User: A phenylalanine on a target helix offers its aromatic ring to my minibinder. The target is an OspC family type III secretion effector from Enterobacteriaceae.

Target sequence: DKKIACHALIFSIAHAKDDIAFYILSKFNFSKEDIVEMDKMGKNMYYDMYDIEYLLSRKNASHKILEYFINQKLVDVNNKFKKVNRGETMLDNAVKYNNIEMIELLLKYGAASKKIE

Starting binder: MTEEEIKEKGSHEFSHIVFSGKSLKTKKKELLEAYKEFKSKAIELGSKEAEKWIDELYEFALELVEQ

Co-folded model of the target and the binder:
Amino acid sequence: DKKIACHALIFSIAHAKDDIAFYILSKFNFSKEDIVEMDKMGKNMYYDMYDIEYLLSRKNASHKILEYFINQKLVDVNNKFKKVNRGETMLDNAVKYNNIEMIELLLKYGAASKKIE
Amino acid sequence: MTEEEIKEKGSHEFSHIVFSGKSLKTKKKELLEAYKEFKSKAIELGSKEAEKWIDELYEFALELVEQ
């Protein structure tokens, strides 16, 4: 059941567990609407205060999981967070955490930089 | 506990166990213990929906720990 898998997917993203995340993603066909439903899940979830884009780009996040989400059109590289760190982008997070691989990935897919650096 | 609370807290607890750094054997033991606890809560509530949810959750968690 896809709703049952959503908790595990969120945890796998948050913990950067590539093998588990890709197993879940291969077993279920997630749409953007399913991602929206994940954002509505669960009082008492550890991660309910964060946009999925934040979890995909936080400290130690997996650039491989993020690339999959971008390629499947599950996230837009320039969307601004609506929850914690409202108004920031995934690129802002990647820069903040000095995640070079993620910066390069986001720029490859058209993320806009507010600064020339 | 309400039906929604059983489903949400069960999903949280099972995910916490799956993503812990413990051995496969320990994870399976903890998953079984959690399954018994949440299944009992669903039965006490009289909710067949919660029972089904916990059964499916346990089966899925066992799949994930093998990955």

How does the binder sit?

Reply: Its first helix lies against that ring, the target's Phe11, and neighboring His7. Its third helix runs past the target's Ile4, Ile20, Tyr23 and Lys27. Every structure and binding effect here comes from computer models of the interface, not from measurement.

User: Take a binder with glutamine in place of Phe60 and serine in place of Glu63, both in the third helix. Phe60 touches the target's Ala5 and Phe28, while Glu63 hydrogen-bonds to its Tyr23 and forms a salt bridge with its Lys27. Does predicted affinity go up or down?

Reply: Down, sharply, and the variant has no reliable pose. Losing a nonpolar ring or a charge pair could each be costly, but the two effects can't be separated here.

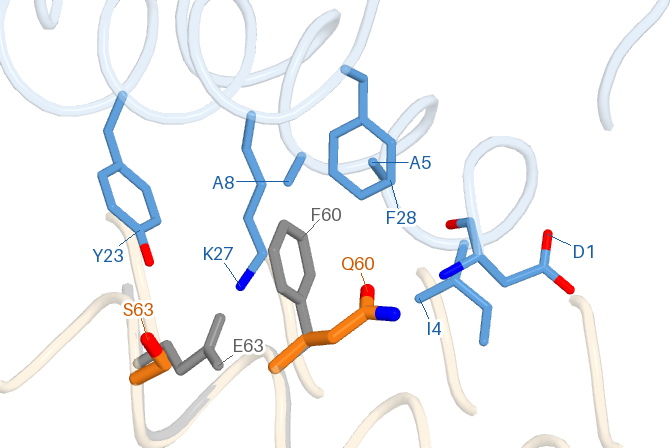
Glutamine at 60 and serine at 63 overlaid on the earlier pose near the target's Ala5, Tyr23, Lys27 and Phe28, with old side chains gray, new ones orange and target residues blue. In every panel, a dashed line is a polar contact in that particular model; the text counts only contacts that most of the models share.

User: True or false: isoleucine in place of Phe60, giving up the ring against the target's Ala5 and Phe28, strengthens predicted binding.

Reply: False; predicted binding gets weaker, and the pose is uncertain. Isoleucine is also hydrophobic, so the site probably needs the ring's reach or flat shape.

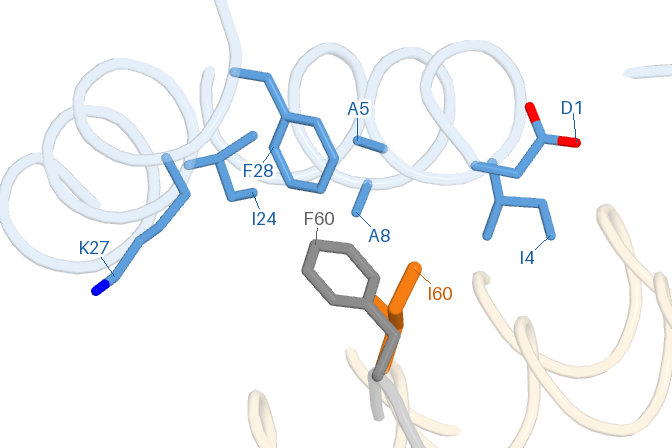
Isoleucine in place of Phe60, near the target's Ile4, Ala5 and Phe28.

User: His12, in the binder's first helix, touches the target's Phe11, Met45 and Tyr46 and hydrogen-bonds to the Tyr46 backbone. Trp53, in the third, touches the target's Lys3 and Ile4. True or false: leucine in place of His12 with tyrosine in place of Trp53 would boost computed affinity.

Reply: True, computed affinity rises greatly, and this becomes the best design so far. Leu12 rests on the target's His7 and Phe11, and Tyr53 keeps only Ile4. The binder's Ser15 gains contact with the target's His7 and a hydrogen bond to its Ala8 backbone, while the binder's His16 reaches Phe11. The binder's Glu56 no longer lies near the like-charged target Asp1. The first helix may be seating better, though neither mutation can take the credit alone.

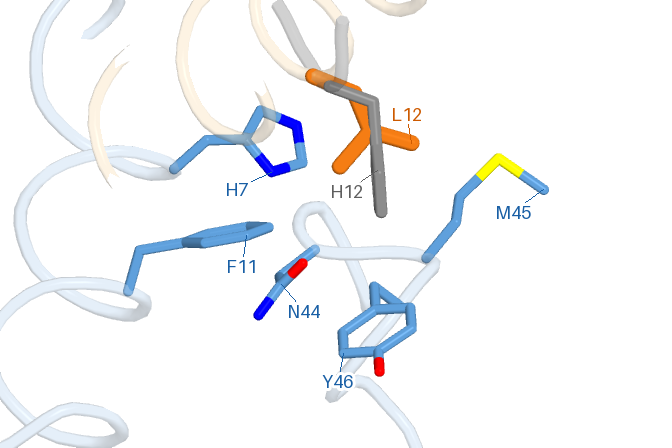
Leucine in place of His12, among the target's His7, Phe11, Met45 and Tyr46.

User: Building on that, is the modelled interaction reinforced by threonine in place of Ser11, which lies against the target's His7?

Reply: No, it is predicted to be badly undermined, with no dependable pose. Threonine's extra methyl may crowd a close approach, and its branching suits helices poorly.

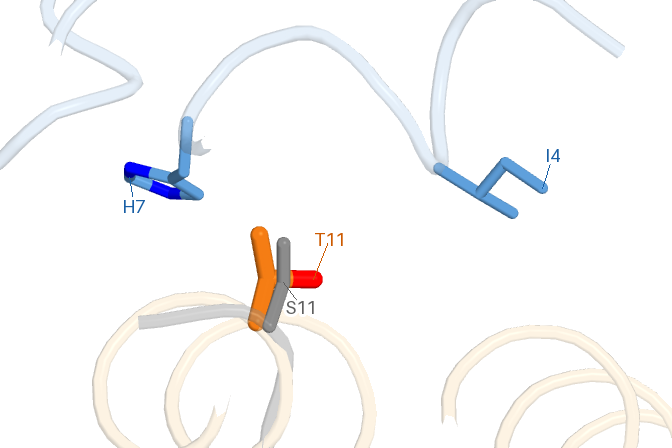
Threonine in place of Ser11, overlaid on the earlier pose by the target's Ile4 and His7.

User: Lys7, in the binder's first helix, has no lasting target contact. Would isoleucine in place of Lys7 be expected to bind better or worse than the best design so far?

Reply: Much worse in the prediction, and the pose is unsettled. The contacts don't explain why.

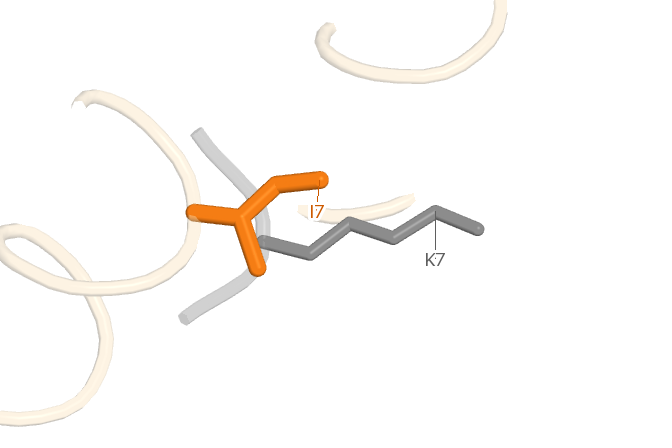
Isoleucine in place of Lys7, with no target residue close enough to show.

User: The binder's Phe19, in the first helix, nestles among the target's Ala8, Phe11, Ser12, His15, Lys17 and Ile20. Which way does tryptophan in place of Phe19 push predicted affinity?

Reply: Far down, with no trustworthy pose. Such an enclosed spot probably lacks room for a double ring.

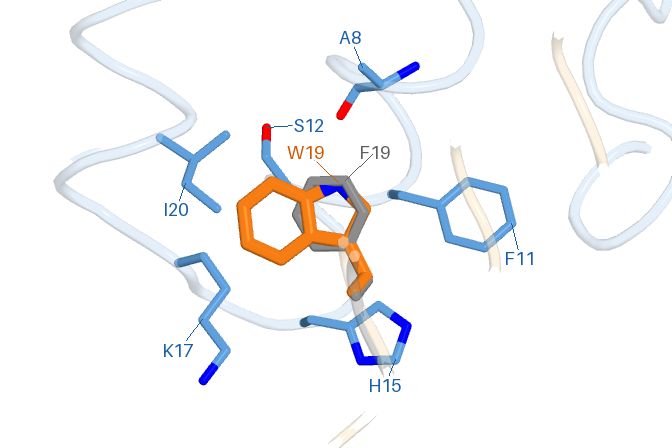
Tryptophan in place of Phe19, overlaid on the earlier pose among the target's Phe11, Ser12, His15 and Ile20.

User: The binder's Ser15 touches the target's His7 and Phe11 and hydrogen-bonds to its Ala8 backbone. True or false: methionine in place of Ser15 strengthens modelled binding.

Reply: False; modelled binding gets much weaker, and no clear pose emerges. Methionine may be too long for a position so near the target's backbone.

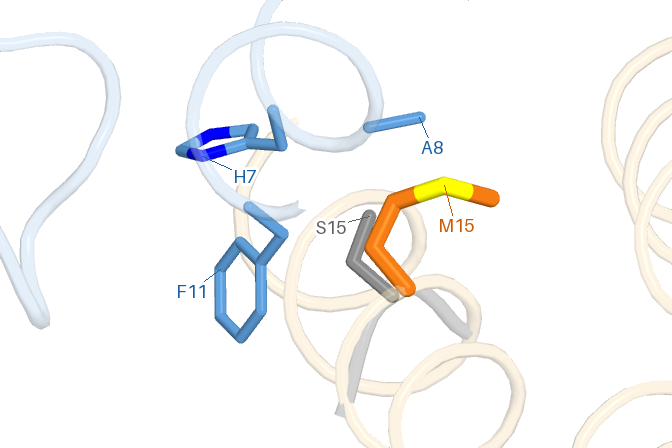
Methionine in place of Ser15, overlaid on the earlier pose by the target's His7, Ala8 and Phe11.

User: In the first helix, the binder's Glu8 touches and hydrogen-bonds to the target's His7, and Leu12 lies on the target's His7 and Phe11. True or false: glutamine in place of Glu8 with phenylalanine in place of Leu12 would raise predicted affinity.

Reply: False; predicted affinity falls steeply. Gln8 now meets the target's Gly42, and Phe12 its Phe11 and Tyr46, so both leave His7. The binder's Ser15 and His16 lose their recently gained contacts, and its Glu56 nears the target's Asp1 again. This suggests the helix shifts.

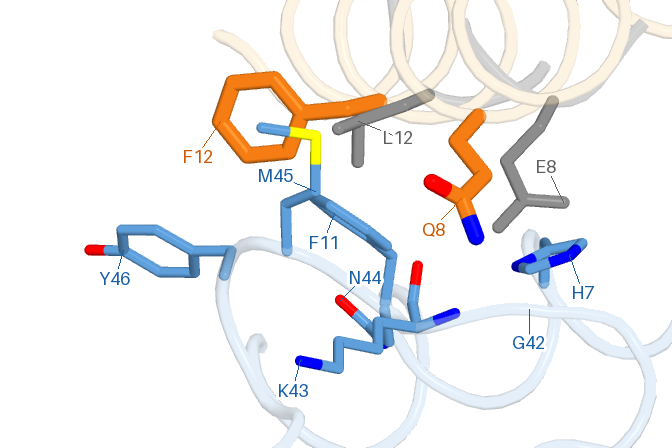
Glutamine at 8 and phenylalanine at 12, near the target's His7, Phe11, Gly42 and Tyr46.

User: Is the computed interaction reinforced by arginine in place of Phe19 plus tryptophan in place of Tyr53? Phe19 fills the spot between the target's Phe11 and Ile20, and Tyr53 touches its Ile4.

Reply: No, the prediction has it severely undermined, without a credible pose. The starting binder accommodates Trp53, so I suspect the charge placed among nonpolar side chains, though neither mutation is isolated.

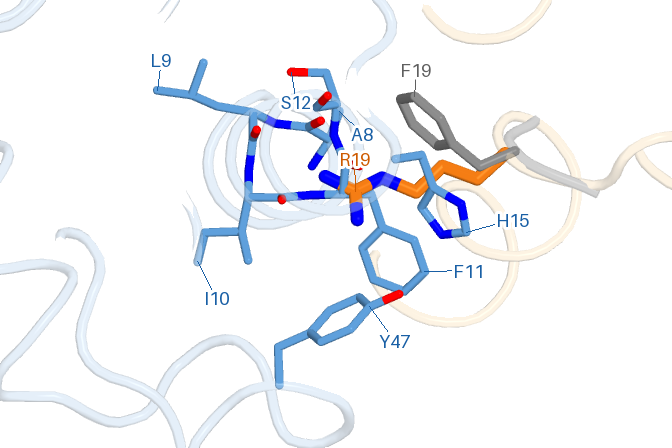
Arginine in place of Phe19, overlaid on the earlier pose near the target's Ala8, Phe11, Ser12 and His15.

User: Lys28, in the binder's second helix, makes no regular contact with the target. Is arginine in place of Lys28 predicted to bind better or worse?

Reply: Much worse than the best design so far, by prediction. Arginine keeps the charge and makes no regular contact either, so the interface offers no explanation.

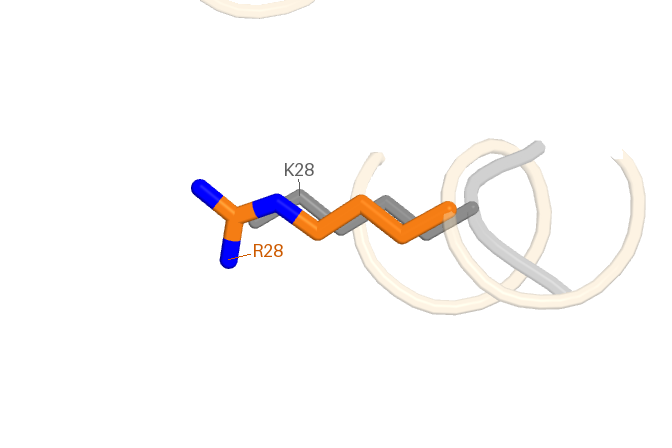
Arginine in place of Lys28, with no target residue near enough to draw.

User: What about glutamine in place of Glu8 alone, where the glutamate hydrogen-bonds to the target's His7? Does expected affinity go up or down?

Reply: Down, by a large predicted margin. Gln8 holds no stable contact. The binder's Ser15 trades its Ala8 hydrogen bond for one to the target's His7, and its His16 leaves the target's Phe11. A new salt bridge from the binder's Glu4 to the target's Lys43 doesn't compensate. Glutamine is similar in size, so the carboxylate probably matters. This mutation could also account for the earlier loss alongside Phe12.

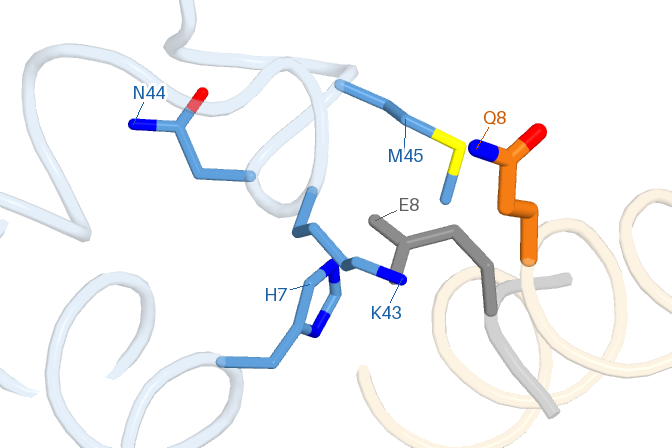
Glutamine in place of Glu8, near the target's His7 and Lys43.

User: True or false: tryptophan in place of Leu12, which rests on the target's His7 and Phe11, strengthens predicted binding.

Reply: False; predicted binding weakens. Trp12 keeps the target's Phe11 but swaps His7 for Asn44. Again the binder's Ser15 loses the target's Ala8, and its His16 loses Phe11. The bulk may nudge the helix out of position.

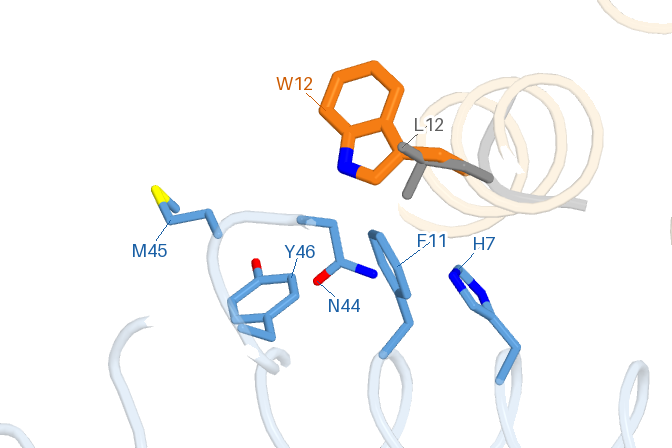
Tryptophan in place of Leu12, beside the target's His7, Phe11 and Asn44.

User: Phe19 sits between the target's Phe11 and Ile20, and Phe60 now touches its Ile4, Ala5, Lys27 and Phe28. True or false: tryptophan in place of Phe19 with methionine in place of Phe60 would boost modelled affinity.

Reply: False; modelled affinity drops heavily, and the pose is doubtful. Trp19 does that alone, so this says little about methionine.

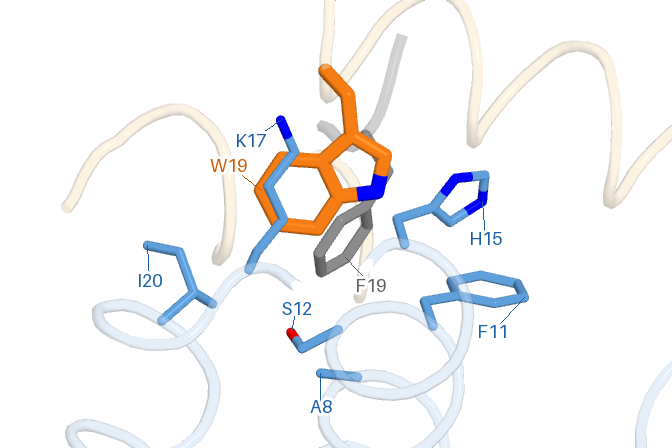
Tryptophan in place of Phe19, among the target's Phe11, His15, Lys17 and Ile20.

User: Both Tyr53 and Phe60 of the binder lean on the target's Ile4. Is the predicted interaction reinforced by arginine in place of Tyr53 and valine in place of Phe60?

Reply: No, it is predicted to be strongly undermined, with no convincing pose. Removing both rings plausibly uncovers that hydrophobic patch, though their shares are unknown.

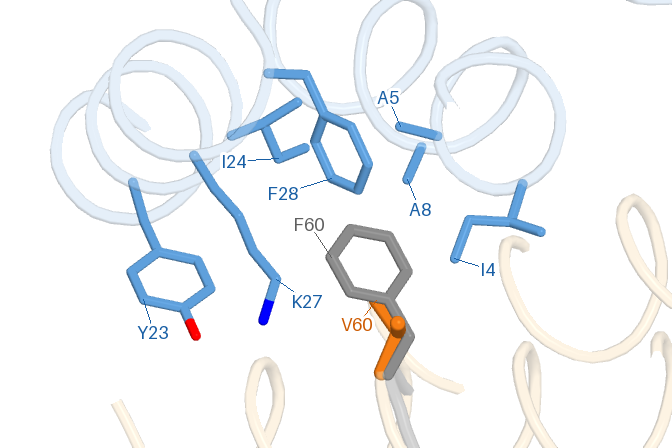
Valine in place of Phe60, overlaid on the earlier pose near the target's Ile4, Ala5 and Phe28.

User: The binder's Glu63 lies against the target's Tyr23, hydrogen-bonds to it and pairs with its Lys27. Would phenylalanine in place of Glu63 be expected to bind better or worse?

Reply: Far worse in the model, which finds no firm pose. Phenylalanine can form neither the hydrogen bond nor the salt bridge, which likely explains the loss.

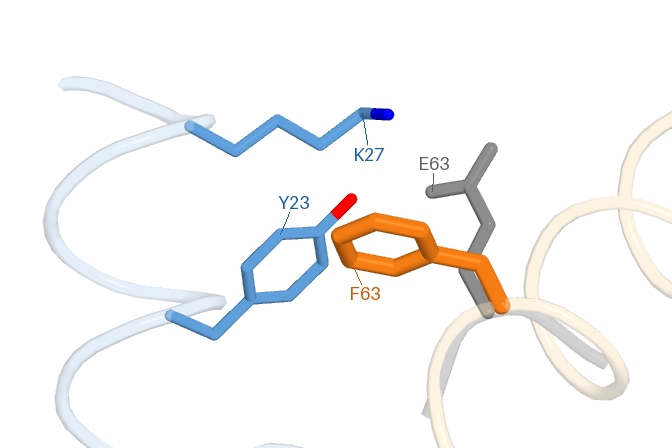
Phenylalanine in place of Glu63, overlaid on the earlier pose by the target's Tyr23 and Lys27.

User: Consider arginine in place of Leu12, against the target's His7 and Phe11, with threonine in place of Glu63, the partner of its Tyr23 and Lys27. Is computed affinity pushed up or down?

Reply: Well down, and the computed pose is unreliable. A charge replaces nonpolar packing and the salt bridge partner disappears, so either could be responsible.

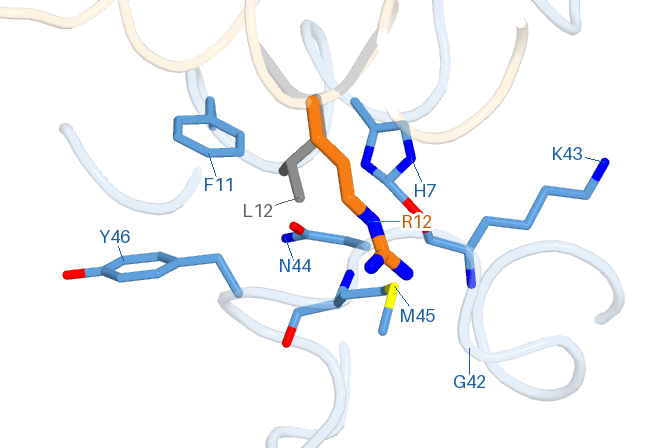
Arginine in place of Leu12, overlaid on the earlier pose near the target's His7, Phe11 and Tyr46.

User: True or false: asparagine in place of Ser15, which touches the target's His7 and Phe11 and hydrogen-bonds to its Ala8 backbone, strengthens predicted binding.

Reply: True, predicted binding improves, making this the best design so far. Asn15 packs against the target's Ala8 and Phe11 without that hydrogen bond or the His7 contact. The binder's Phe19 releases Ala8, and its Glu56 is near the target's Asp1 again, so that like-charge approach seems tolerable. Asparagine may fill the gap better than serine while avoiding methionine's length.

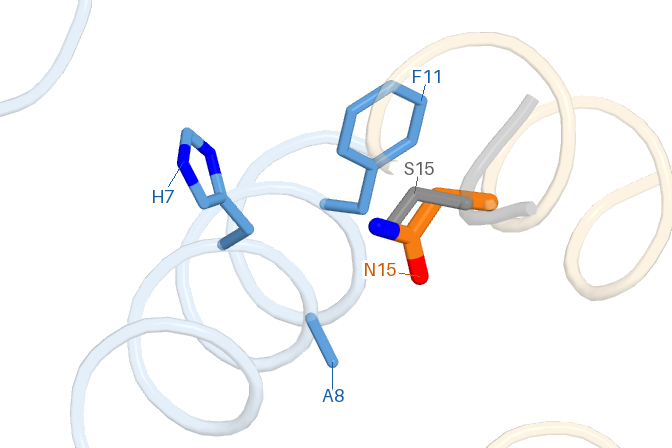
Asparagine in place of Ser15, beside the target's His7, Ala8 and Phe11.

User: The binder's Phe14, in the first helix, has no persistent target contact, while its terminal Gln67 touches the target's Ile20 and Tyr23. True or false: adding leucine in place of Phe14 and isoleucine in place of Gln67 would boost expected affinity.

Reply: False; expected affinity falls a long way, with no secure pose. Phe14 might support the binder's fold, or Gln67 might suit the interface's edge, but the pair leaves this open.

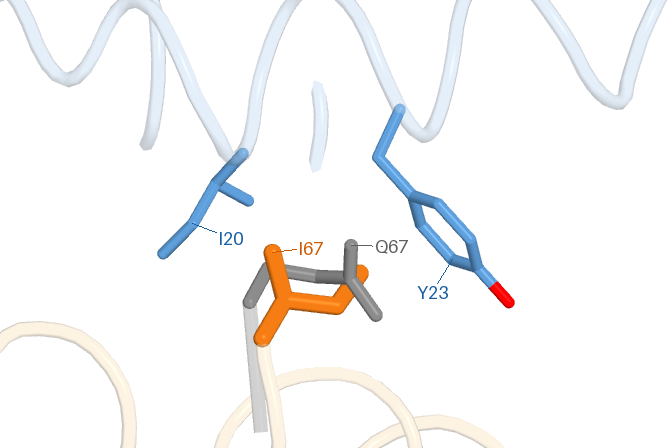
Isoleucine in place of Gln67, overlaid on the earlier pose by the target's Ile20 and Tyr23.

User: The binder's Leu32, in the second helix, and Glu49, in the third, have no consistent target contacts. Is the modelled interaction reinforced by glutamate in place of Leu32 and lysine in place of Glu49?

Reply: No, it is predicted to stay about the same, and these mutations aren't kept. Neither new residue engages the target, which fits the level result.

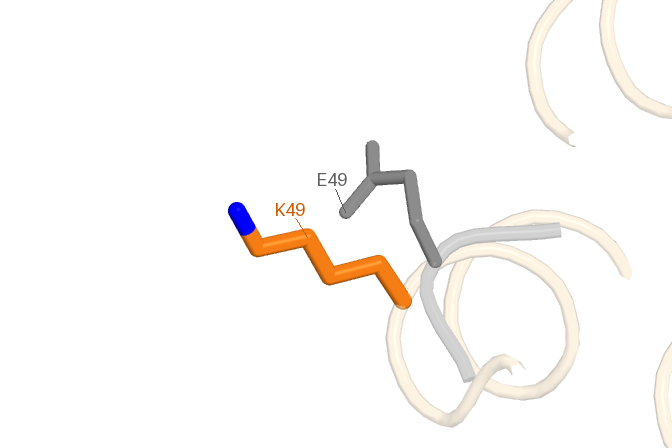
Lysine in place of Glu49, with no target residue close enough to appear.

User: Which design comes out best overall?

Reply: The one with leucine in place of His12, asparagine in place of Ser15 and tyrosine in place of Trp53. It is predicted to bind far better than the starting binder, with a confidently modelled interface.

Final binder: MTEEEIKEKGSLEFNHIVFSGKSLKTKKKELLEAYKEFKSKAIELGSKEAEKYIDELYEFALELVEQ

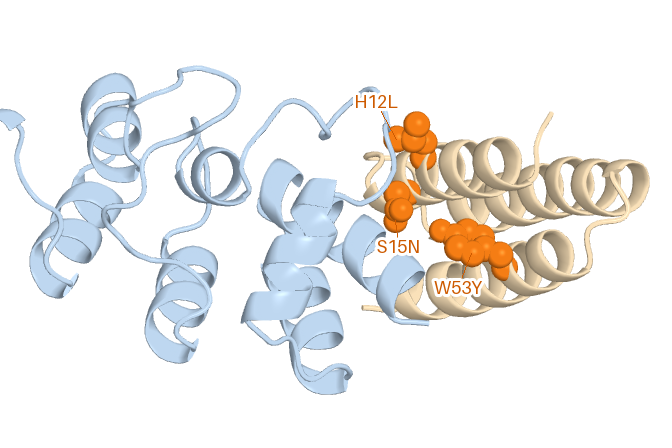
The whole final complex, with the target pale blue, the binder pale orange and the mutated side chains as orange spheres.

User: What does this target want from a binder?

Reply: Around the target's Phe11, the predictions favor closely fitted side chains on the binder's first helix: leucine at 12, a compact asparagine at 15 and phenylalanine at 19, with His16 alongside. Near the target's His7, they favor a small serine at 11 and glutamate at 8, although Glu8 shows no steady contact in the final model.

On the third helix, they favor phenylalanine at 60 against the target's Ile4, Ala5, Ile24 and Phe28, and glutamate at 63 for its Tyr23 and Lys27. The binder's Tyr53 and Leu57 cover the target's Ile4, and its Leu64 and Gln67 meet Ile20 and Tyr23, though none of these is varied alone.

The predictions argue against tryptophan at 12 or 19, methionine at 15, threonine at 11, and giving up the ring at 60 or the acids at 8 and 63. They also favor keeping the binder's Lys7 and Lys28, since even positions without target contacts can be costly to change.